Interviewer: Which surface does the binder cover? The target is a GGDEF domain-containing protein from Actinomycetota: MEERLTYRGHENTLFSHDGIHDSQTHLAAPTYFYEQLKQEIALSDRTGEMFSLIRVIFNRSNNEGESVEAKIGAADILYFSEALKDLTRKQDCVARVGVNECVILVRARASNVEALLSRLLHSHKLTVENTLQISCATVEFAPGEKALTILNRLDAMSLSTR

The starting binder is a nanobody, numbered sequentially along its chain: QVQLQESGGGLVQAGGSLRLSCAKSGRTRRHSRAGWFRQAPGKEREFVAAIILYIGVANYADSVKGRFTILRDKGMNTAYLQMNSLEPEDTAVYYCAASSRRGSSVSEFSFWGQGTQVTVSS

The two are predicted to dock like this:
């Protein structure tokens, strides 16, 4: 029996990139993001200016408890990527690091990050029009951290779901 | 207490392909990196590939670049190794490894599997 392609069982078919941009969404690819993160750390070490990382995960909303089989598909991916582009600035680095997961590099301290998170978590396009559920976590760069260290901190942070 | 176990090794003709998998038991804390190493008879264990599990950024030994691909297994918090265009010099015992540290040396990885034999015949 041939294995059938499903987006859950074949995440690589729903998540591919050319090392610079994600092929579906044109968001930054993981390799490009990692290089940008290293550059930002070097800049922050020199200037003292802080930056933050935001982890964002999108899932289907379970409005009635009936959509347990609802899964992230290609249309959802395009929708959340458009919402992220609309809600961020060009100087922000928005990367897709998984099927339904993005990381945002924001050259800002916690207060500016809070404003961005508030706009994202209350986005009408994500929460009303498309019923996507948003989970996120944030870390602010600590001087002396290396790229792997801050990424590990972000990955370990508890997610806040809205 | 973490145990890693490789699978997918075997005998293959030159030019062939194999995919190695790594299973993790003991349900330990999450690792930040997964890697693959190999050891040919009479040689020291050498780096093959590693990947940052959270963001999927990979690096490779020069000898396998373009032929091997390391892929995340997010469910197991480990990585597969897809080996294409295999050559007789790829013959070795292959080990999966896990780490929370940076670097590509054997000393940067704290958790190891028992190894799986890959033999490439001409």
């Amino acid at each position: 029996m041939e294995e059938r392609l499903t987006y859950r069982g074949h995440e690589n078919t729903l998540f591919s990139h050319d090392g610079i941009h994600d092929s579906q969404t044109h968001l930054a690819a993981p390799t490009y993001f990692y290089e940008q993160l290293k550059q930002e750390i070097a800049l922050s070490d020199r200037t003292g200016e802080m930056f933050s990382l935001i982890r964002v995960i999108f899932n289907r909303s379970n409005n009635e408890g009936e959509s347990v089989e609802a899964k992230i598909g290609a249309a959802d991916i395009l929708y959340f990527s458009e919402a992220l582009k609309d809600l961020t600035r060009k100087q922000d680095c928005v990367a897709r690091v998984g099927v339904n997961e993005c990381v945002i590099l924001v050259r800002a301290r916690a207060s500016n990050v809070e404003a961005l998170l508030s706009r994202l978590l209350h986005s009408h396009k994500l929460t009303v029009e498309n019923t996507l559920q948003i989970s996120c976590a944030t870390v602010e760069f600590a001087p002396g951290e290396k790229a792997l260290t801050i990424l590990n901190r972000l990955d370990a942070m508890s997610l806040s779901t809205r | 207490q973490v145990q890693l176990q490789e699978s997918g090794g075997g005998l293959v003709q030159a030019g062939g392909s194999l995919r190695l998998s790594c299973a993790k038991s003991g349900r330990t804390r999450r690792h930040s990196r997964a890697g693959w190493f190999r050891q040919a008879p009479g040689k020291e264990r050498e780096f093959v590939a590693a990947i940052i599990l959270y963001i999927g950024v990979a690096n490779y030994a020069d000898s396998v670049k373009g032929r091997f691909t390391i892929l995340r297994d997010k469910g197991m918090n480990t990585a597969y190794l897809q080996m294409n265009s295999l050559e007789p010099e790829d013959t070795a015992v292959y080990y999966c490894a896990a780490s929370s540290r940076r670097g590509s040396s054997v000393s940067e990885f704290s958790f190891w599997g028992q190894g799986t034999q890959v033999t490439v015949s001409s």

Designer: It covers helical stretches around target Tyr34 and Leu148, plus neighbouring strands bearing Arg55, Val97 and Glu101. Every structure and outcome here is computed, with no binding measurements behind it. Each variant is compared with its parent, the best design so far.

Interviewer: How do tyrosine in place of Arg33 and asparagine in place of Ile52 alter target recognition?

Designer: Predicted recognition worsens greatly. In the parent, both residues touch target Leu148, and Ile52, in CDR2, also meets Tyr34. The variant has no reliable placement. Polar asparagine may suit that greasy patch poorly, but the mutations' effects can't be separated.

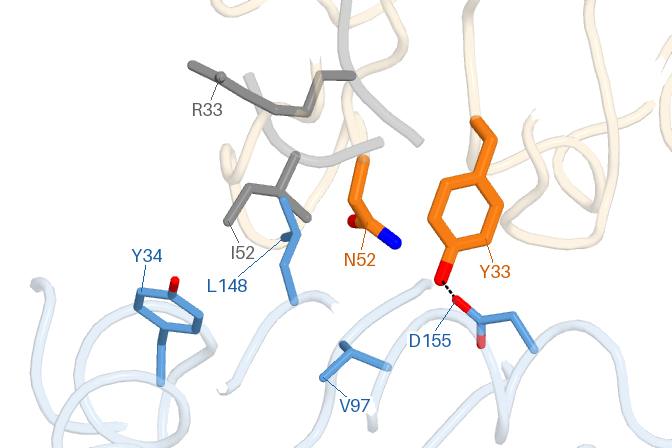
Tyrosine replacing Arg33 and asparagine replacing Ile52, near target Tyr34 and Leu148, with old side chains gray, new ones orange and target residues blue. Dashes in these pictures mark polar contacts in a single prediction; only those that persist from model to model count as bonds in the text.

Interviewer: Does phenylalanine in place of Tyr54 disrupt association?

Designer: No, predicted association is strongly promoted, and this becomes the parent. The CDR2 tyrosine hydrogen-bonds to target Arg55 and Glu101. Phenylalanine gives up those bonds, stays against Arg55, Val103, Leu151 and Asp155, and reaches Leu154 as the binder resettles. I infer that a nonpolar ring sits better in this partly hydrophobic pocket.

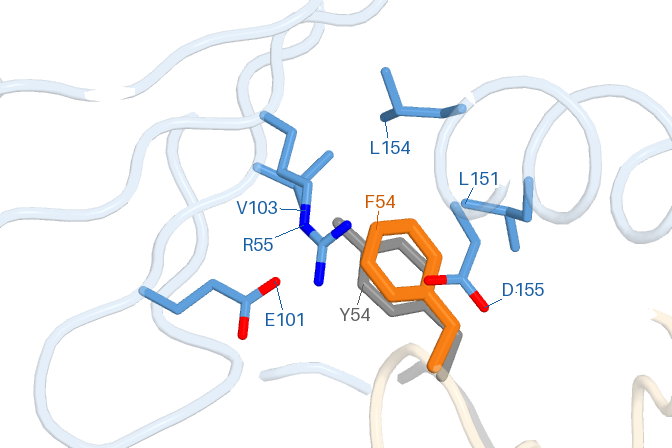
Phenylalanine replacing Tyr54, among target Arg55, Glu101, Val103, Leu151 and Leu154.

Interviewer: What's the likely effect of tyrosine in place of both Ile55 and Arg102?

Designer: Likely a large loss in binding. Binder Ile55 nestles among target Tyr34, Val97 and Leu151, while Arg102, in CDR3, lies near the similarly charged Lys38. The variant's position is uncertain. A ring may overcrowd Ile55's niche, though this pair can't establish that.

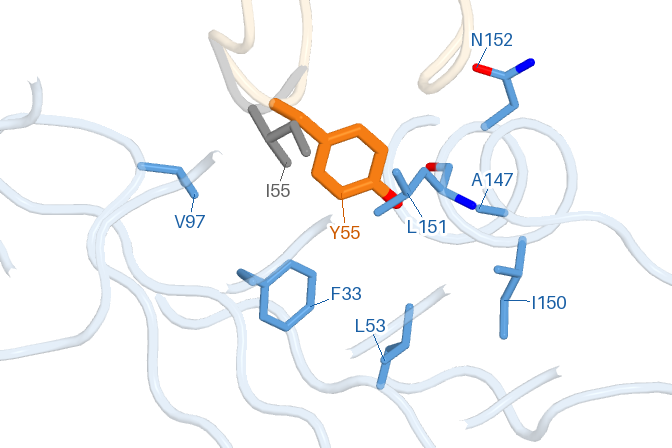
Tyrosine replacing Ile55, with the variant overlaid on the parent's pose near target Phe33, Val97 and Leu151.

Interviewer: I need a binder at least as good as the parent. Does methionine in place of Ile52 clear that bar?

Designer: No, it's predicted to fall short. Methionine still touches target Tyr34 and Leu148, but the binder moves, bringing its Arg30 near the target's positive Arg55. That repulsion, or losing isoleucine's rigid branched shape, may explain it.

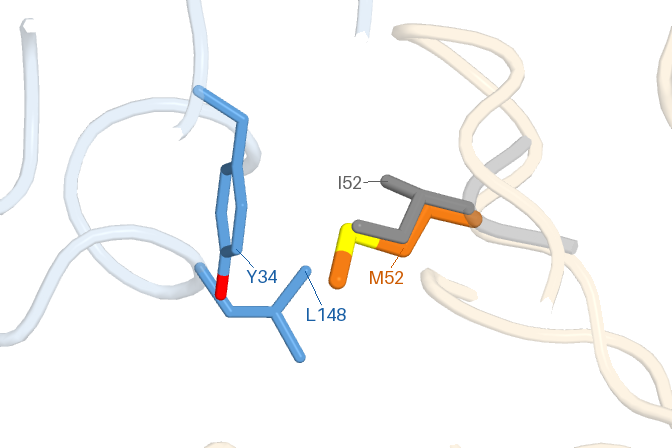
Methionine replacing Ile52, beside target Tyr34 and Leu148.

Interviewer: Predict how arginine in place of Phe54, with tyrosine in place of Arg102, affects complex formation.

Designer: It's predicted to be strongly disfavoured, with no dependable docking. Arginine would put positive charge beside target Arg55 and the leucines that Phe54 touches. That seems a poor match, though the mutation at 102 may contribute.

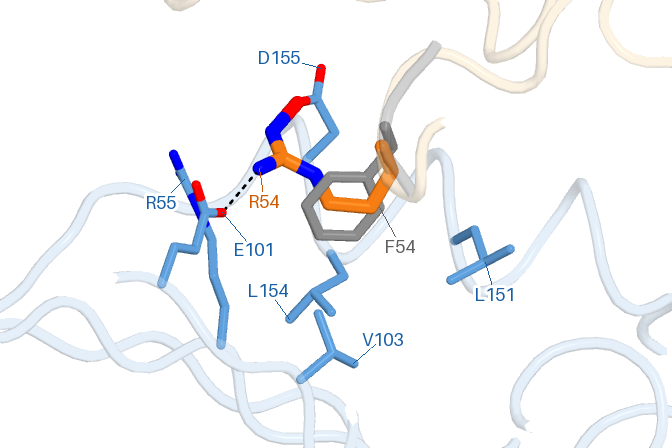
Arginine replacing Phe54, near target Arg55, Leu151 and Leu154.

Interviewer: How does isoleucine in place of Val57 alter recognition?

Designer: It worsens sharply in the prediction. This CDR2 valine rests against target Pro30 and Tyr34. Isoleucine keeps both and adds Thr31, while the binder shifts. The contacts don't explain the loss; perhaps the extra bulk unsettles the fit.

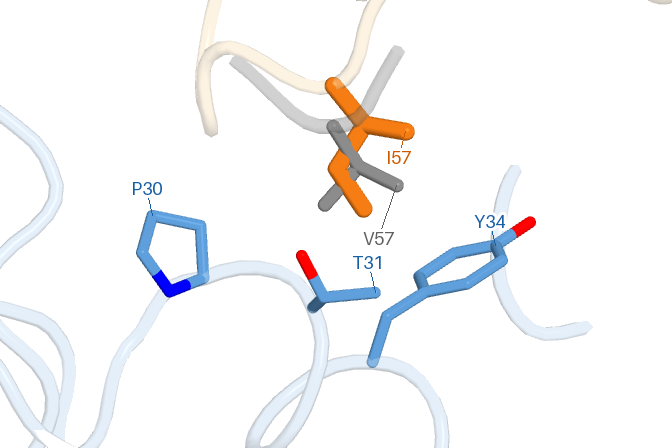
Isoleucine replacing Val57, beside target Pro30, Thr31 and Tyr34.

Interviewer: Does isoleucine in place of Ser32 disrupt association?

Designer: No, modelled association is promoted, making this the parent. The CDR1 serine touches target Leu148 and hydrogen-bonds to Asn152; isoleucine lies against Leu151 and Asn152. The binder readjusts, bringing its Arg33 and Val106 onto Leu148 and losing its Lys74 salt bridge to Glu101. Better hydrophobic coverage of this helix plausibly outweighs the lost polar bonds.

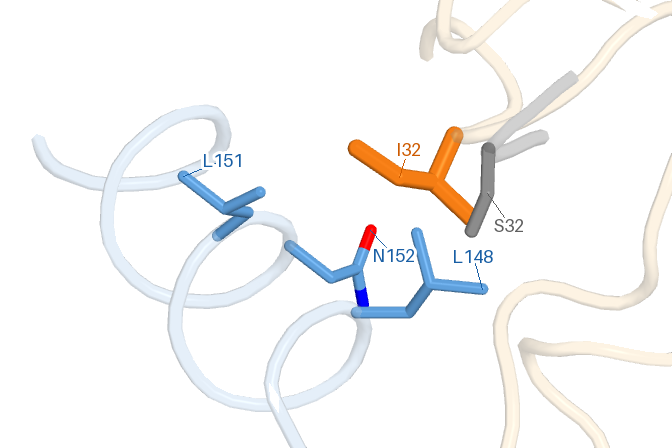
Isoleucine replacing Ser32, near target Leu148, Leu151 and Asn152.

Interviewer: What's the likely effect of tyrosine in place of Arg102 alone?

Designer: Likely a loss in binding. Neither side chain holds a lasting contact with the target here. Binder Arg30 ends up farther from target Arg55, which shouldn't hurt, so the contacts leave this unexplained.

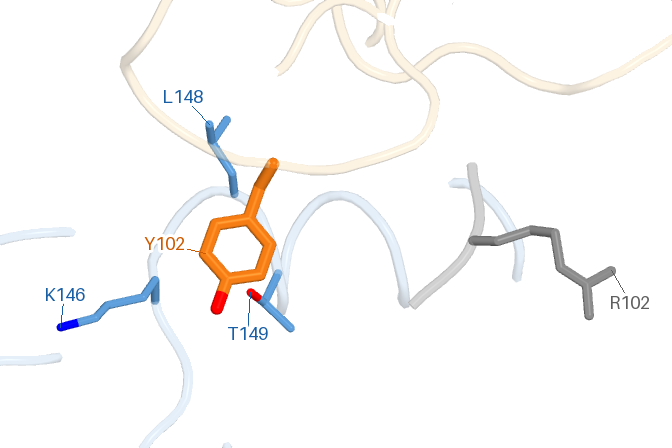
Tyrosine replacing Arg102, with the parent overlaid on the new pose near target Lys146, Leu148 and Thr149.

Interviewer: With asparagine in place of Ile32 and lysine in place of Arg33, is the variant at least as good as the parent?

Designer: No, it's expected to fall short. Lysine keeps arginine's contact with target Leu148. Asparagine touches Leu148 and Asn152 but leaves Leu151 as the binder moves. That fits a hydrophobic preference at 32, although lysine could share the blame.

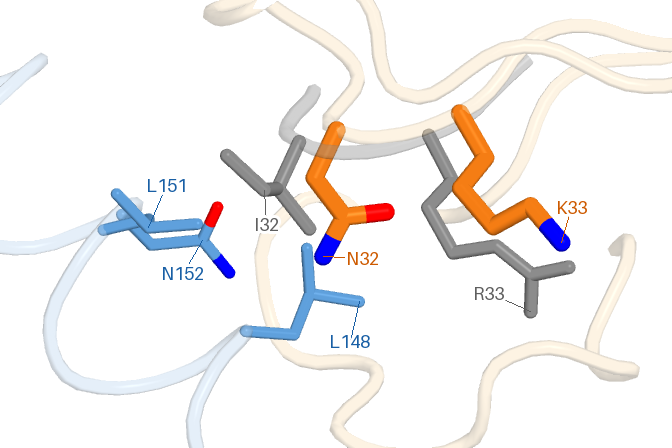
Asparagine replacing Ile32 and lysine replacing Arg33, near target Leu148, Leu151 and Asn152.

Interviewer: Predict complex formation with tyrosine in place of Arg30 and arginine in place of Ser107.

Designer: It's predicted to be heavily disfavoured. Arg30, in CDR1, forms a salt bridge with target Asp155 despite lying near Arg55; tyrosine touches and hydrogen-bonds to Asp155 without the charge. In CDR3, Ser107 grazes target Leu148, whereas arginine finds no steady partner. Binder Val106 also leaves Leu148. Losing the Asp155 charge pair may matter, but neither mutation is isolated.

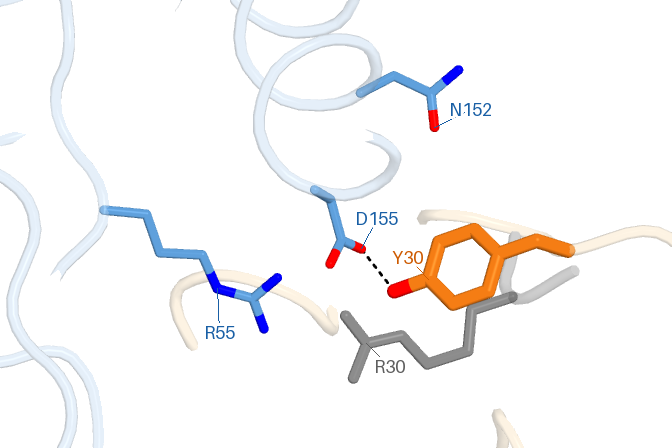
Tyrosine replacing Arg30, near target Arg55, Asn152 and Asp155.

Interviewer: How do histidine in place of Phe54 and tyrosine in place of Val106 alter recognition?

Designer: Predicted recognition is much worse, and no convincing arrangement emerges. Histidine would bring polarity to Phe54's pocket, while tyrosine adds bulk where Val106 meets target Leu148 and Asn152. Either could be responsible.

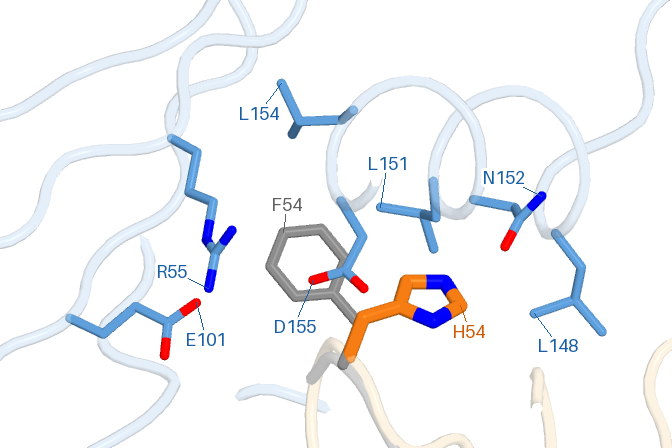
Histidine replacing Phe54, near target Arg55, Leu151 and Leu154.

Interviewer: Does phenylalanine in place of Ile55 disrupt association?

Designer: Yes, severely, according to the prediction, which can't place the binder with confidence. This time the mutation stands alone. Together with the earlier tyrosine, it suggests that the niche between target Tyr34, Val97 and Leu151 is too tight for a ring.

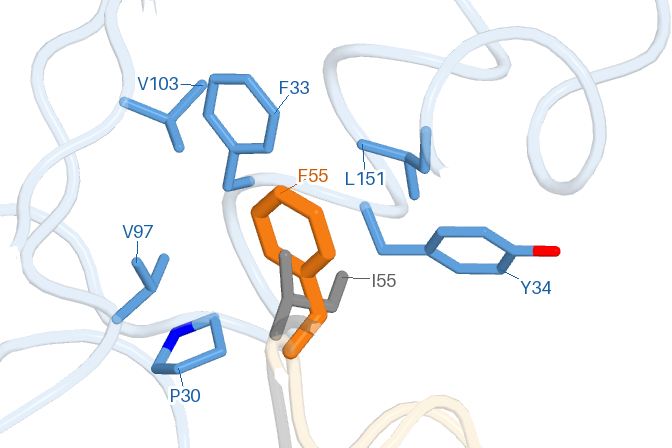
Phenylalanine replacing Ile55, among target Tyr34, Val97 and Leu151.

Interviewer: What's the likely effect of leucine in place of Ile52?

Designer: Likely a large loss in binding. Leucine keeps target Leu148 but loses Tyr34, and binder Arg33 slips off Leu148. Since methionine also fares worse, shape appears to matter here beyond hydrophobicity.

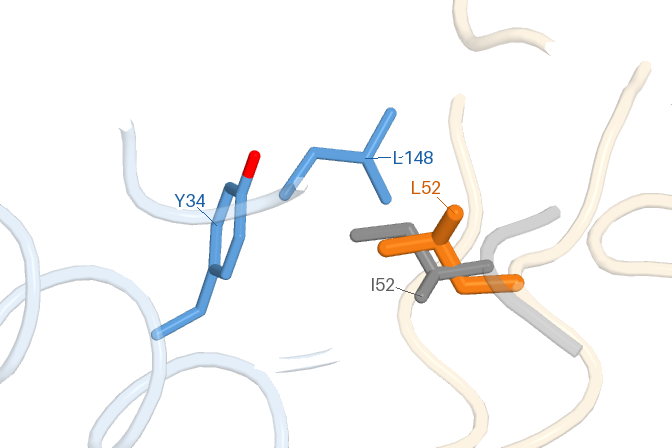
Leucine replacing Ile52, near target Tyr34 and Leu148.

Interviewer: Does tyrosine in place of Arg102, with glutamate in place of Ser104, at least match the parent?

Designer: Yes, it's predicted to surpass it, and becomes the parent. Neither original CDR3 residue has a steady contact. Glu104 now forms a salt bridge with target Lys38 and touches and hydrogen-bonds to Tyr34. Tyr102 covers Leu148, Thr149 and Asn152, hydrogen-bonding to the last, while binder Arg33 and Val106 leave Leu148. Tyrosine alone does worse on the same parent, so glutamate makes the difference, perhaps by anchoring the loop where the ring can engage. Glutamate alone is untested.

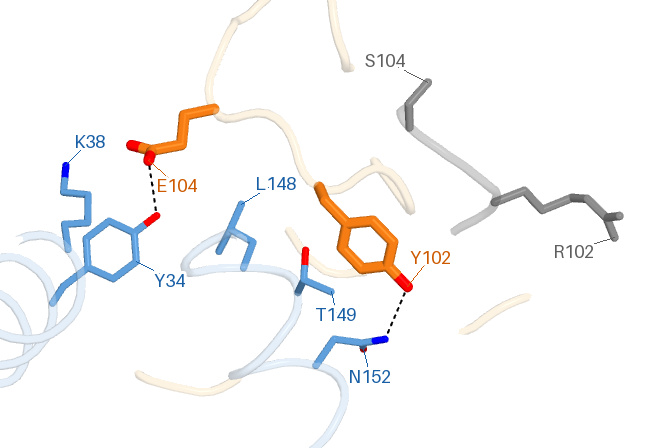
Tyrosine replacing Arg102 and glutamate replacing Ser104, with the parent overlaid on the new pose near target Tyr34, Lys38, Leu148 and Asn152.

Interviewer: Predict the outcome of alanine in place of Gly103 on complex formation.

Designer: It's predicted to be strongly disfavoured. Both residues only brush target Leu148, but the binder shifts and its neighbouring Glu104 loses Tyr34 and Lys38. Glycine probably permits a backbone turn that positions the glutamate.

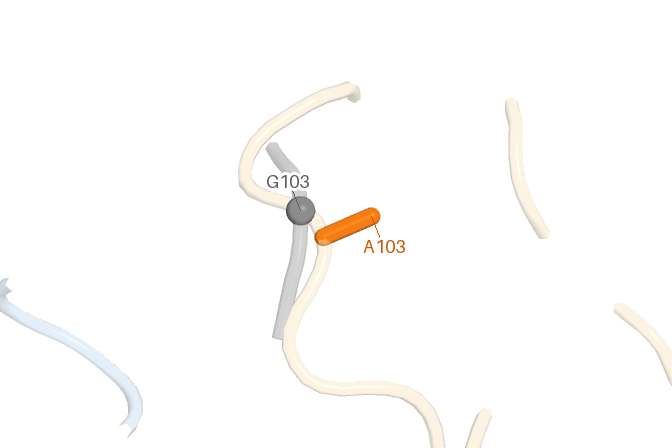
Alanine replacing Gly103, with no target residue close enough to be drawn.

Interviewer: Which design is best overall?

Designer: The one carrying Ile32, Phe54, Tyr102 and Glu104. Its interface is confidently modelled, and its predicted binding is far better than the start's. Its sequence is: QVQLQESGGGLVQAGGSLRLSCAKSGRTRRHIRAGWFRQAPGKEREFVAAIILFIGVANYADSVKGRFTILRDKGMNTAYLQMNSLEPEDTAVYYCAASSRYGESVSEFSFWGQGTQVTVSS

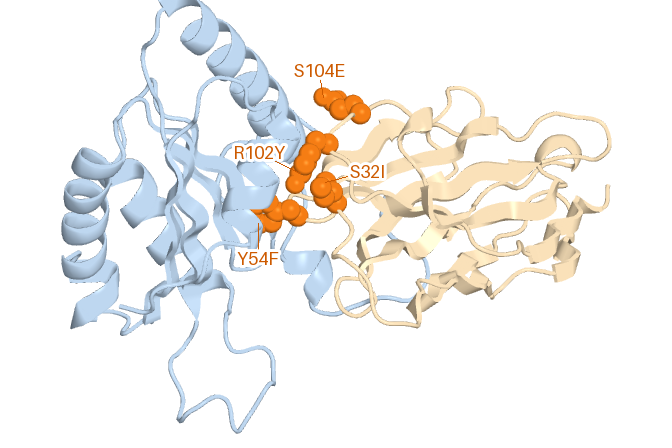
The final complex, with the target pale blue, the binder pale orange and side chains differing from the start as orange spheres.

Interviewer: What does this target want from a binder?

Designer: The predictions favour a closely fitted hydrophobic centre: phenylalanine at 54 by target Leu151 and Leu154, isoleucines at 52 and 55 and valine at 57 around target Tyr34, and isoleucine at 32 against the Leu148 helix.

Around it, they favour glutamate at 104 facing target Lys38, tyrosine at 102 when that glutamate accompanies it, and glycine between them. Binder Arg30 pairs with target Asp155, and framework Arg72 and Lys74 meet the target's Val97 backbone and Glu101, though none of these is tested alone.

They argue against rings at 55, extra bulk at 57 or 103, and even conservative swaps at 52. More tentatively, avoid polar side chains at 32 and 54.